The target was 30S ribosomal protein S30 from Cyclobacteriaceae: MNYTENYKGIKIDVQAPQVDLPDGVQAQIRKAIDKLSRFTNSINAIDLYFNISGTGKTAERILGMRVGVPGPDVFSEERGKDRWNTMLRAVTDKNIRQLQKDK

The starting binder was a nanobody, numbered sequentially along its chain: QLQLVESGGGLVQAGGSLRLSCTASGFAYSMGWFRQGPGKEREFVASIIGAGGFKYYADSVKGRFTISRDNAKNTLYLQMNSLKSEDTAVYYCAARAAPASGRYRSEDYYDYWGKGTRVTVSS

Modelled complex:
């Protein structure tokens, strides 16, 4: 599932070509953006990548998120076997920590 | 220890093209290009980051420069088209070897640096 949208002036780009995303993932992405927006008012883009790496017991979910701001964009990635929504919250929190750093 | 070697720099007329290469001694999680013009601080040009291979460009080069990589050869490329005198700089390859969160436009995100290759754009 790939899609793009504009949410509150923020360009969202989702790349998940070989992954079945849960119902309501779009609403969860919007919630993540709302949370990020509490820490900066300058977000212009969100890029998300959802994939599965490996097979069998080595299989892991991979979720990457870029937060585009004027100046130094931030990027974080989660790897693991958790539900996608759990990983989305985790990668969002990683990016919030990066946004709170000076530069 | 990851080693990076740039090549492909040279003298070119404005409006011309060059292709830079950077060969890495091993796999890197993220790779990018920075440049330093005469009397200026080193600045971000372009990067490929993360497992998804997201490509990002400085506004000054969007539409003119294309970043790519060949993971089989551990080689990063920068195709530079429609070159301007303002593109005159030493171009540096940079790499982040292990996965990490961070500000990928910042030099601090990258652990390893090449020695640079000079690009001169004449008018």
């Amino acid at each position: 599932m790939n899609y793009t949208e504009n949410y509150k002036g923020i360009k969202i780009d989702v790349q998940a070509p070989q992954v079945d995303l849960p119902d309501g993932v779009q609403a969860q992405i919007r919630k993540a953006i709302d949370k990020l927006s509490r820490f900066t008012n300058s977000i212009n883009a969100i890029d998300l990548y959802f994939n599965i790496s490996g097979t069998g017991k080595t299989a892991e979910r991979i979720l990457g998120m870029r937060v585009g701001v004027p100046g130094p964009d931030v990027f974080s990635e989660e790897r693991g076997k958790d539900r996608w929504n759990t990983m989305l919250r985790a990668v969002t929190d990683k990016n919030i920590r990066q946004l709170q750093k000076d530069k | 220890q990851l080693q990076l070697v740039e090549s492909g720099g040279g003298l070119v007329q404005a409006g011309g093209s060059l292709r830079l290469s950077c060969t890495a001694s091993g796999f890197a999680y993220s790779m990018g290009w920075f440049r330093q013009g005469p009397g200026k601080e080193r600045e971000f040009v372009a990067s490929i980051i993360g497992a998804g291979g997201f490509k990002y460009y400085a506004d000054s080069v969007k539409g003119r420069f294309t970043i790519s990589r060949d993971n089989a050869k551990n080689t990063l490329y920068l195709q530079m088209n429609s070159l301007k005198s303002e593109d005159t700089a030493v171009y540096y390859c940079a790499a982040r070897a292990a996965p990490a969160s961070g500000r990928y436009r910042s030099e601090d995100y990258y652990d390893y640096w090449g020695k640079g290759t000079r690009v001169t754009v004449s008018s």

All structures and outcomes came from computational predictions, and none was measured.

The first candidate carried Tyr56Glu, replacing a binder tyrosine that hydrogen-bonded to target Asp47 and Arg66 and lay against the arginine. The verdict was greatly reduced predicted binding, and the starting binder remained the parent sequence. No reliable complex was obtained. In this background, a carboxylate near target Asp47 may have been a poor exchange for the tyrosine's contacts.

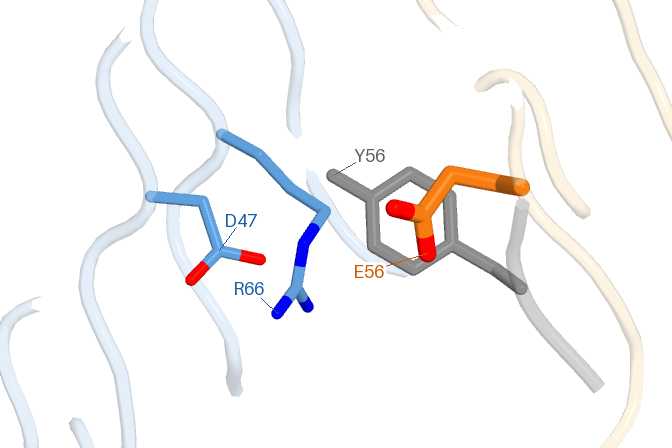
Tyr56Glu is shown with the old side chain in gray, the new one in orange, and target Asp47 and Arg66 in blue. These views use one predicted model apiece and draw its polar contacts as dashes; a bond that most other predictions lack is treated as absent in the text.

Tyr56Asp+Gly102Tyr+Arg105Tyr changed the same tyrosine, a glycine whose backbone paired with that of target Phe75, and an arginine salt-bridged to target Asp73. Together these mutations were predicted to strongly disfavor binding, and they were dropped. The binder could not be placed with confidence, and the loss could not be assigned to any one change.

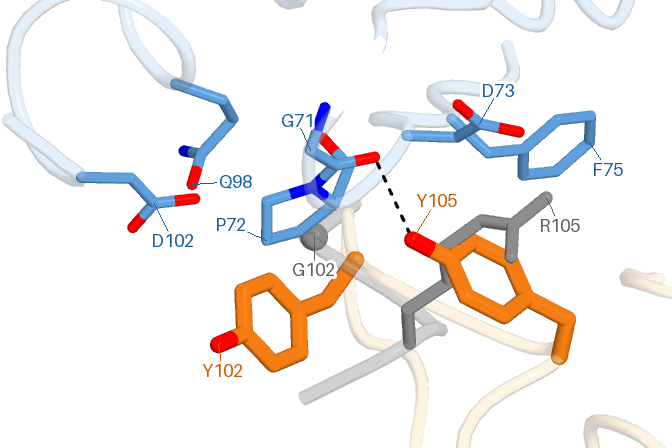
Gly102Tyr and Arg105Tyr are shown near target Pro72, Asp73, Phe75 and Gln98.

Tyr104Asn removed a binder ring that rested on target Arg66, Asp73 and Phe75 and hydrogen-bonded to the aspartate. Predicted affinity fell sharply, so the parent sequence stood. The model gave no dependable binding mode. Asparagine can form hydrogen bonds, but it probably could not replace the ring's broad packing surface.

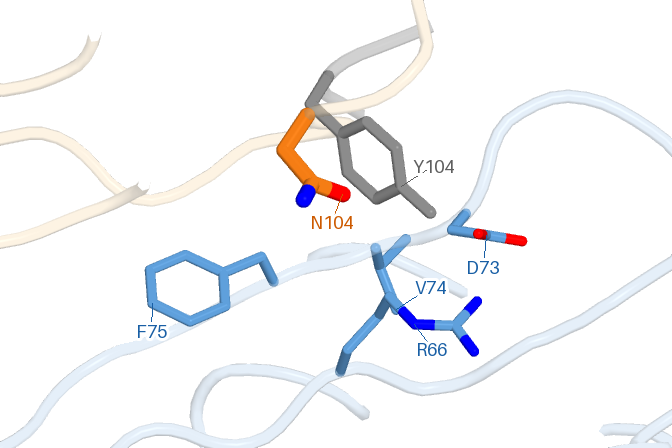
Tyr104Asn is shown with target Arg66, Asp73, Val74 and Phe75.

Phe54Ser altered a binder residue that lay across target Asp47, Tyr49 and Phe75. The verdict was much weaker computed binding, and the mutation was rejected. The position of the binder became uncertain, plausibly because a small polar side chain left the target's aromatic surface uncovered.

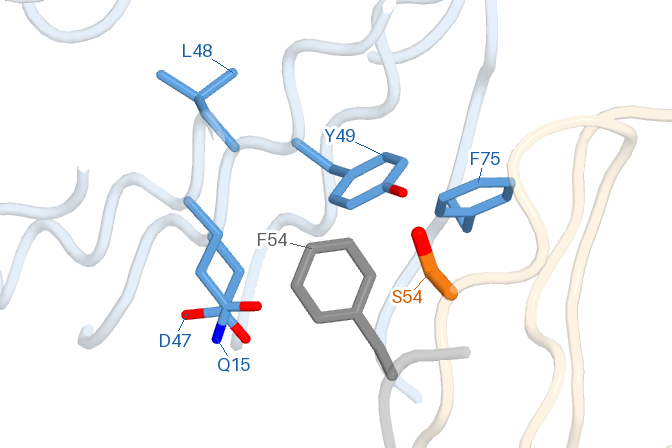
Phe54Ser appears beside target Asp47, Leu48, Tyr49 and Phe75.

Arg105His exchanged the binder arginine that formed a salt bridge with target Asp73. It had an essentially neutral influence on predicted binding and was not adopted. The histidine leaned on target Pro72 instead, while binder Arg103 gained a salt bridge to target Asp102. These contacts may have offset the lost charge pair.

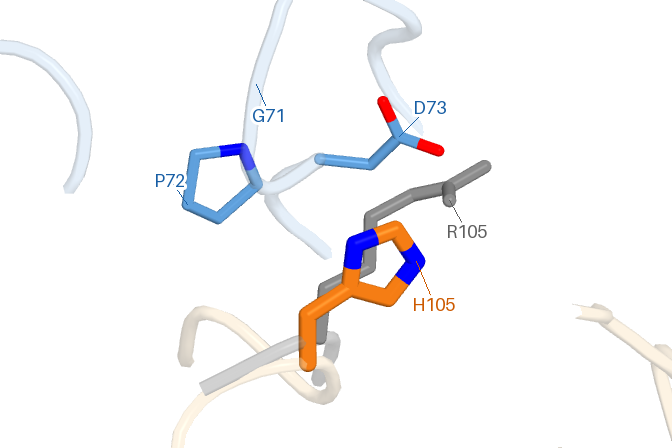
Arg105His is drawn with target Gly71, Pro72 and Asp73.

Ser101Val replaced a binder serine that hydrogen-bonded to target Ser76 and touched both it and Gln98. Expected affinity was far below that of the parent sequence, which was kept. No trustworthy complex emerged. Valine lacks a hydroxyl and branches near the backbone, so either the missing bond or crowding could have been responsible.

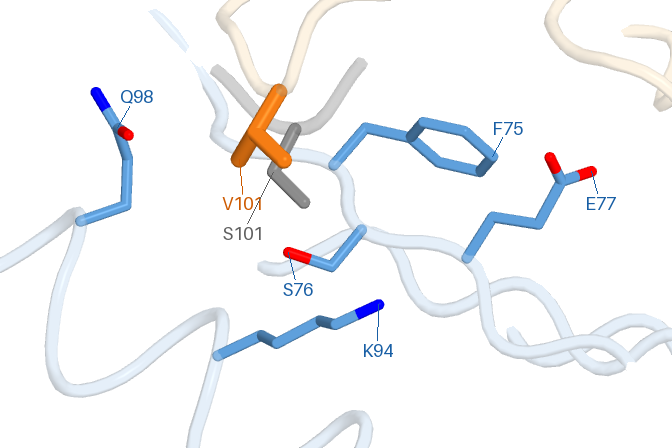
Ser101Val is shown among target Ser76, Lys94 and Gln98.

Gly102Ala added a methyl group where the binder backbone hydrogen-bonded to the backbone of target Phe75. The verdict was a large reduction in modelled binding, and glycine was retained. The prediction did not settle on a binding mode. Such a close approach of the main chains may have left no room for a side chain, or required a conformation that glycine adopts most easily.

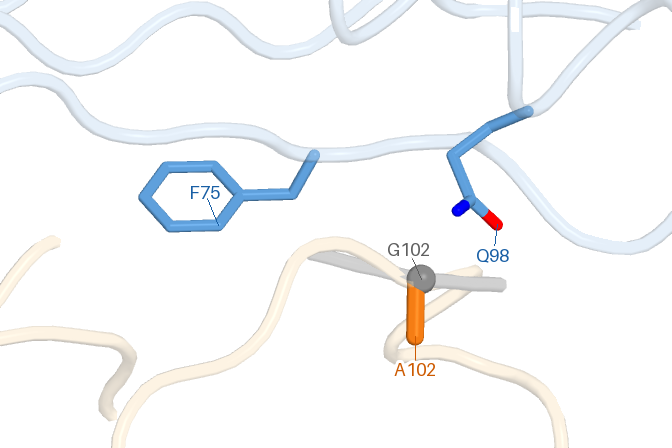
Gly102Ala appears next to target Phe75 and Gln98.

Phe54Ser+Gly102Glu+Arg103Asp changed the binder ring covering target Asp47, Tyr49 and Phe75, along with the glycine paired to Phe75. It also replaced an arginine that touched target Pro72 and Val74 and hydrogen-bonded to the backbone of Pro72, Gln98, Leu99 and Lys101. The combination heavily disfavored predicted binding and was discarded. It yielded no credible complex, but neither had Phe54Ser alone, so the cost of the acidic residues remained unknown.

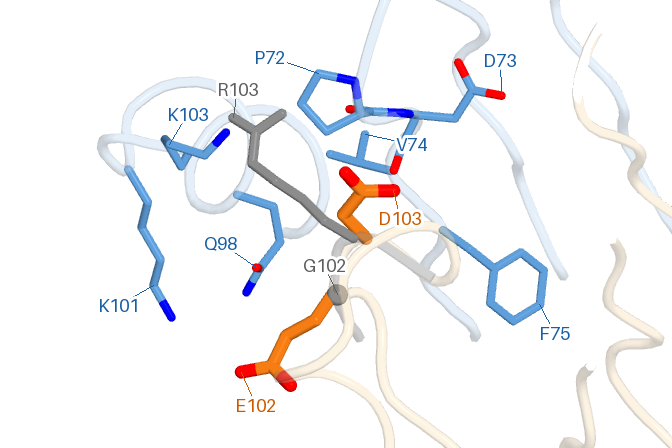
Arg103Asp and Gly102Glu are shown near target Pro72, Phe75, Gln98 and Lys101, with the variant laid onto the parent's pose.

Tyr29Ser+Tyr56Glu+Ala100Gly altered three binder positions. Tyr29 had rested on target Phe75 and Glu77 and hydrogen-bonded to the latter, Tyr56 had bonded to target Asp47 and Arg66, and Ala100 had only grazed target Phe75. Predicted affinity went up, and this candidate became the parent sequence.

Binder Ser29 kept a hydrogen bond to target Glu77, and Gly100 formed a new one between its own backbone and that residue's. Binder Glu56 made a salt bridge with target Arg66, although it sat near the like charges of Asp47 and Asp73. Elsewhere in the binder, Ala51 reached target Tyr49, Phe54 reached target Leu48 and Arg66, and Ser101 lost contact with target Gln98. Because Tyr56Glu alone had been so damaging, its effect evidently depended on the accompanying mutations. The smaller residues may have let the binder seat more closely, but neither was tested separately.

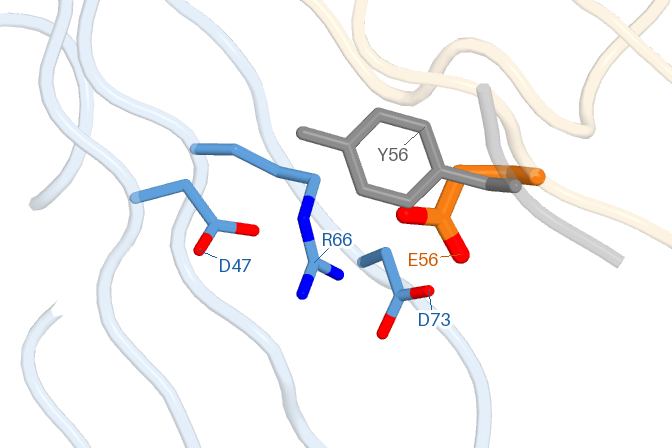
Tyr56Glu is drawn with target Asp47, Arg66 and Asp73.

Tyr104Arg replaced a binder tyrosine that now covered target Arg66, Asp73, Val74 and Phe75 and hydrogen-bonded to Arg66 and Asp73. The verdict was severely reduced predicted binding, leaving the parent sequence in place. No reliable arrangement was found. Arginine might have paired with target Asp73, but losing the ring and bringing positive charge toward target Arg66 probably mattered more.

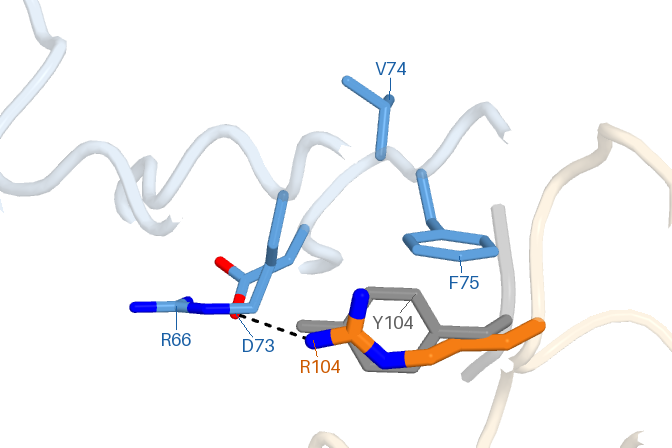
Tyr104Arg appears with target Arg66, Asp73, Val74 and Phe75.

Phe54Tyr added a hydroxyl to the binder ring lying against target Asp47, Leu48, Tyr49, Arg66 and Phe75. Its influence on computed binding was about neutral, and phenylalanine stayed. The tyrosine hydrogen-bonded to target Arg66 but packed only against that residue and Asp47, while binder Glu56 lost its salt bridge. The gain and the losses appeared to cancel.

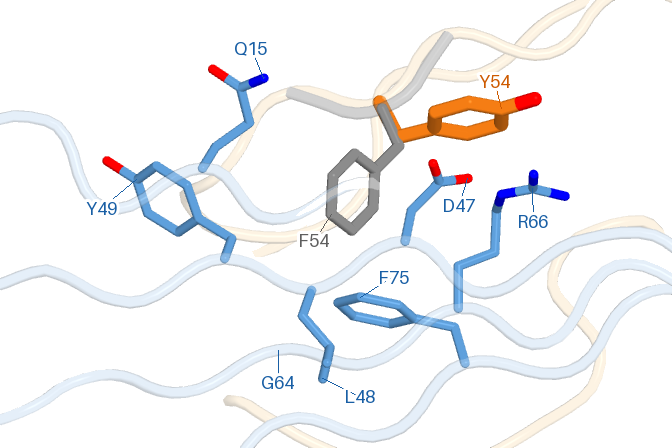
Phe54Tyr is shown among target Asp47, Tyr49, Arg66 and Phe75.

Tyr104Phe removed the hydroxyl from the binder residue that hydrogen-bonded to target Arg66 and Asp73. Predicted affinity rose, and the mutation entered the parent sequence. Phenylalanine lost those bonds but preserved the packing against target Arg66, Asp73, Val74 and Phe75. Taken with the asparagine and arginine results, this suggested that the ring was the important feature. The hydroxyl's bonds may not have repaid the cost of removing it from water.

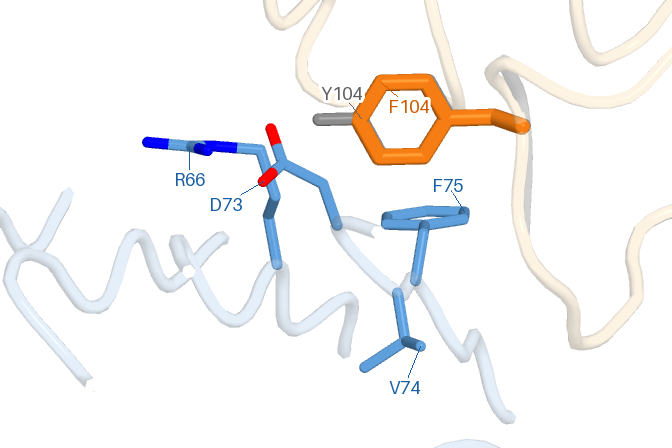
Tyr104Phe is drawn against target Arg66, Asp73, Val74 and Phe75.

Ile49Leu moved the branch point of a binder side chain in contact with target Phe75. The verdict was improved predicted binding, and the mutation was carried forward. Leucine touched the same residue, while binder Ser29 regained a hydrogen bond to target Glu77 that had lapsed in the parent, and binder Arg105 added packing against target Asp73. The local contacts did not explain the gain, though a subtle change in fit was possible.

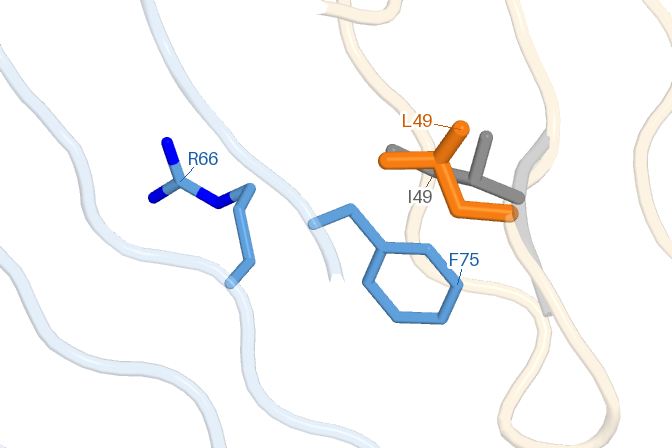
Ile49Leu appears beside target Arg66 and Phe75.

Glu56Trp replaced the binder glutamate that was salt-bridged to target Arg66 and close to the acidic Asp47 and Asp73. It was predicted to disfavor binding strongly and was rejected. Tryptophan lay against target Asp47 and Arg66 without the salt bridge. Binder Ala51 lost target Tyr49, binder Phe54 lost target Arg66, and binder Arg103 traded a backbone bond with target Leu99 for one with Pro72. The bulky indole probably disturbed its neighbors enough to outweigh any relief of charge repulsion.

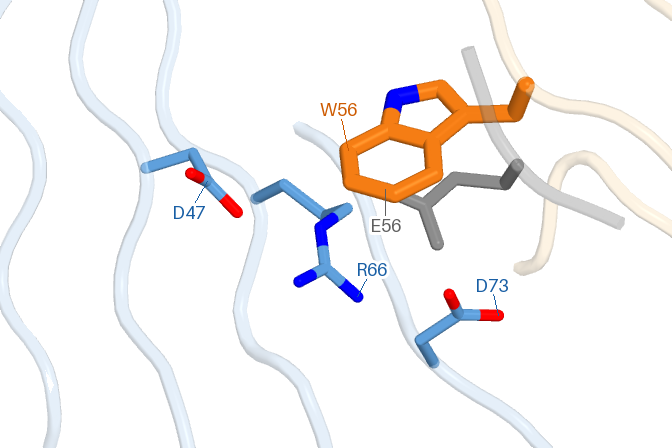
Glu56Trp is shown with target Asp47, Arg66 and Asp73.

Arg103Phe removed a binder arginine that touched target Pro72, hydrogen-bonded to the backbone of Gln98 and Leu99, and formed a salt bridge with Asp102. Expected affinity went down, and arginine was kept. The ring settled against target Pro72, Val74 and Gln98 but made none of the polar contacts. Carbonyls near the end of a helix and an adjacent carboxylate likely suited a positively charged hydrogen-bond donor better.

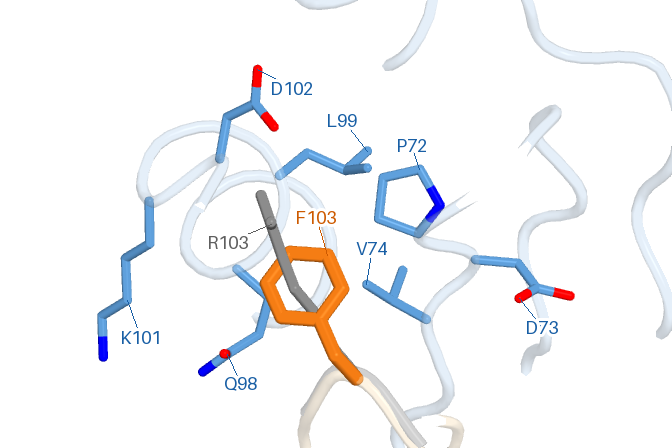
Arg103Phe is drawn among target Pro72, Val74, Gln98, Leu99 and Asp102.

Ser101Thr+Phe104Met+Tyr109Phe changed a binder serine that bonded to target Ser76 and touched Lys94, the ring spanning target Arg66 and Asp73 through Phe75, and a tyrosine that only brushed Phe75. The verdict was far weaker modelled binding, and none was retained. Threonine kept the serine's contacts and binder Phe109 reached target Phe75, but methionine lost target Val74 and Phe75. Binder Arg103 also shifted its bonding from the backbone of target Gln98 and Leu99 to that of Pro72. Loss of the ring at 104 was a plausible contributor, although it was not isolated.

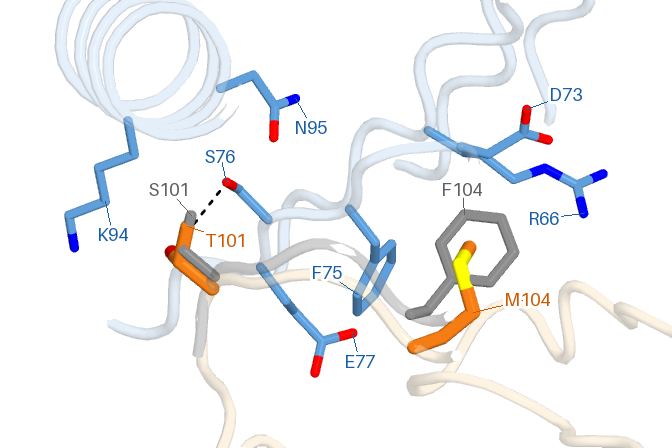
Ser101Thr and Phe104Met appear with target Arg66, Asp73, Phe75, Ser76 and Lys94.

Ser30Pro+Ser101Arg+Tyr109Phe altered the binder serine beside target Ser76 and Lys94, together with positions 30 and 109, both at the edge of target Phe75. The set greatly disfavored predicted binding, and the parent sequence stood. The binder shifted, with its Arg101 bonding to the backbone of target Pro72 and Leu99 and pairing with Asp102. Binder Gly100 and Gly102 now bonded to the backbone of target Phe75 and Asp73, respectively. Binder Pro30 met target Phe75, whereas Phe109 found no stable partner. The loop appeared to have slipped along the target strand into a less favorable register.

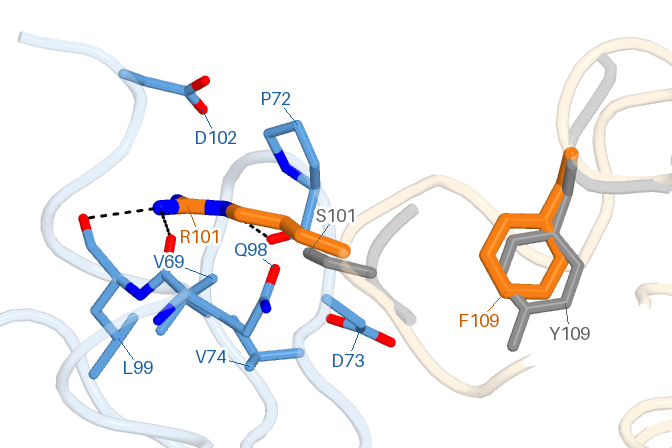
Ser101Arg and Tyr109Phe are shown with target Pro72, Val74, Leu99 and Asp102, with the old binder laid onto the new pose.

Ser101Arg alone replaced the same serine at target Ser76 and Lys94. Predicted affinity was down, though less steeply than for the combination, and the mutation was dropped. The binder again moved, as the arginine reached the backbone of target Pro72 and formed a salt bridge with Asp102. Despite new contacts elsewhere, binder Ser29 lost its bond to target Glu77 and binder Ala51 left target Tyr49. The arginine seemed to claim the site used by binder Arg103, pulling the interface out of alignment.

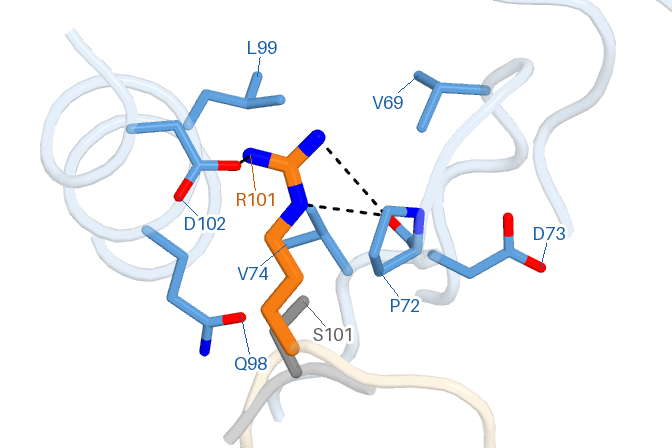
Ser101Arg is drawn near target Pro72, Val74, Gln98 and Asp102, with the old binder laid onto the new pose.

Ala51Phe+Gly52Ser+Arg103Tyr changed two binder regions. Ala51 had touched target Tyr49 and Ile62 and bonded through its backbone to Glu77, Gly52 had skimmed target Gln15, Tyr49 and Glu77, and Arg103 had engaged target Pro72, Gln98, Leu99 and Asp102. The verdict was a large loss of predicted binding, and the candidate was set aside. Binder Phe51 lay against target Ile62, Glu77 and Arg79, and binder Ser52 bonded to Glu77 as Ser29 let go of it. Binder Tyr103 kept a bond to the backbone of target Gln98 but lacked the salt bridge. Losing the arginine probably contributed, as with Arg103Phe, but the effects could not be separated.

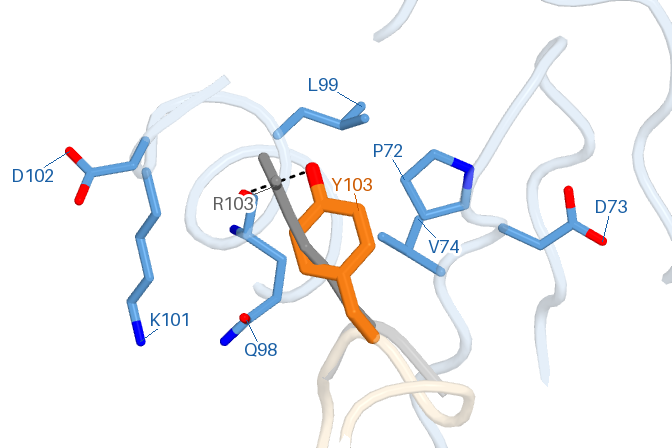
Arg103Tyr appears among target Pro72, Asp73, Val74, Gln98 and Asp102.

The best design carried Tyr29Ser+Ile49Leu+Tyr56Glu+Ala100Gly+Tyr104Phe. Its interface was modelled with confidence, and its predicted binding was far better than that of the starting binder.

Its sequence was: QLQLVESGGGLVQAGGSLRLSCTASGFASSMGWFRQGPGKEREFVASILGAGGFKEYADSVKGRFTISRDNAKNTLYLQMNSLKSEDTAVYYCAARAAPGSGRFRSEDYYDYWGKGTRVTVSS

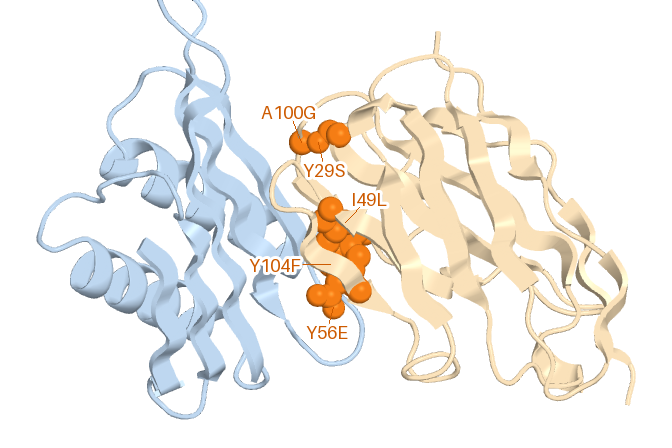
The whole complex is shown with the target in pale blue, the binder in pale orange, and the side chains that differ from the start as orange spheres.

Overall, the predictions favored a binder loop lying closely along the target strand from Phe75 to Glu77, with glycines at binder positions 100 and 102 pairing backbone to backbone and a small, hydrogen-bonding serine at 101. Around target Phe75 and Arg66, they favored leucine at binder position 49 and aromatic rings at 54 and 104. Phenylalanine and tyrosine were comparable at 54, while phenylalanine was preferred at 104. Arginine at binder position 103 suited the target's helix end and Asp102, whereas binder position 105 tolerated histidine. Binder Ser29, Glu56 and Gly100 were supported only as a group, with the glutamate pairing with target Arg66.

The predictions argued against nonaromatic residues at binder positions 54 and 104, even a methyl side chain at 102, valine or arginine at 101, and an aromatic replacement at 103. At binder position 56, they disfavored tryptophan, and also glutamate introduced without its companion mutations.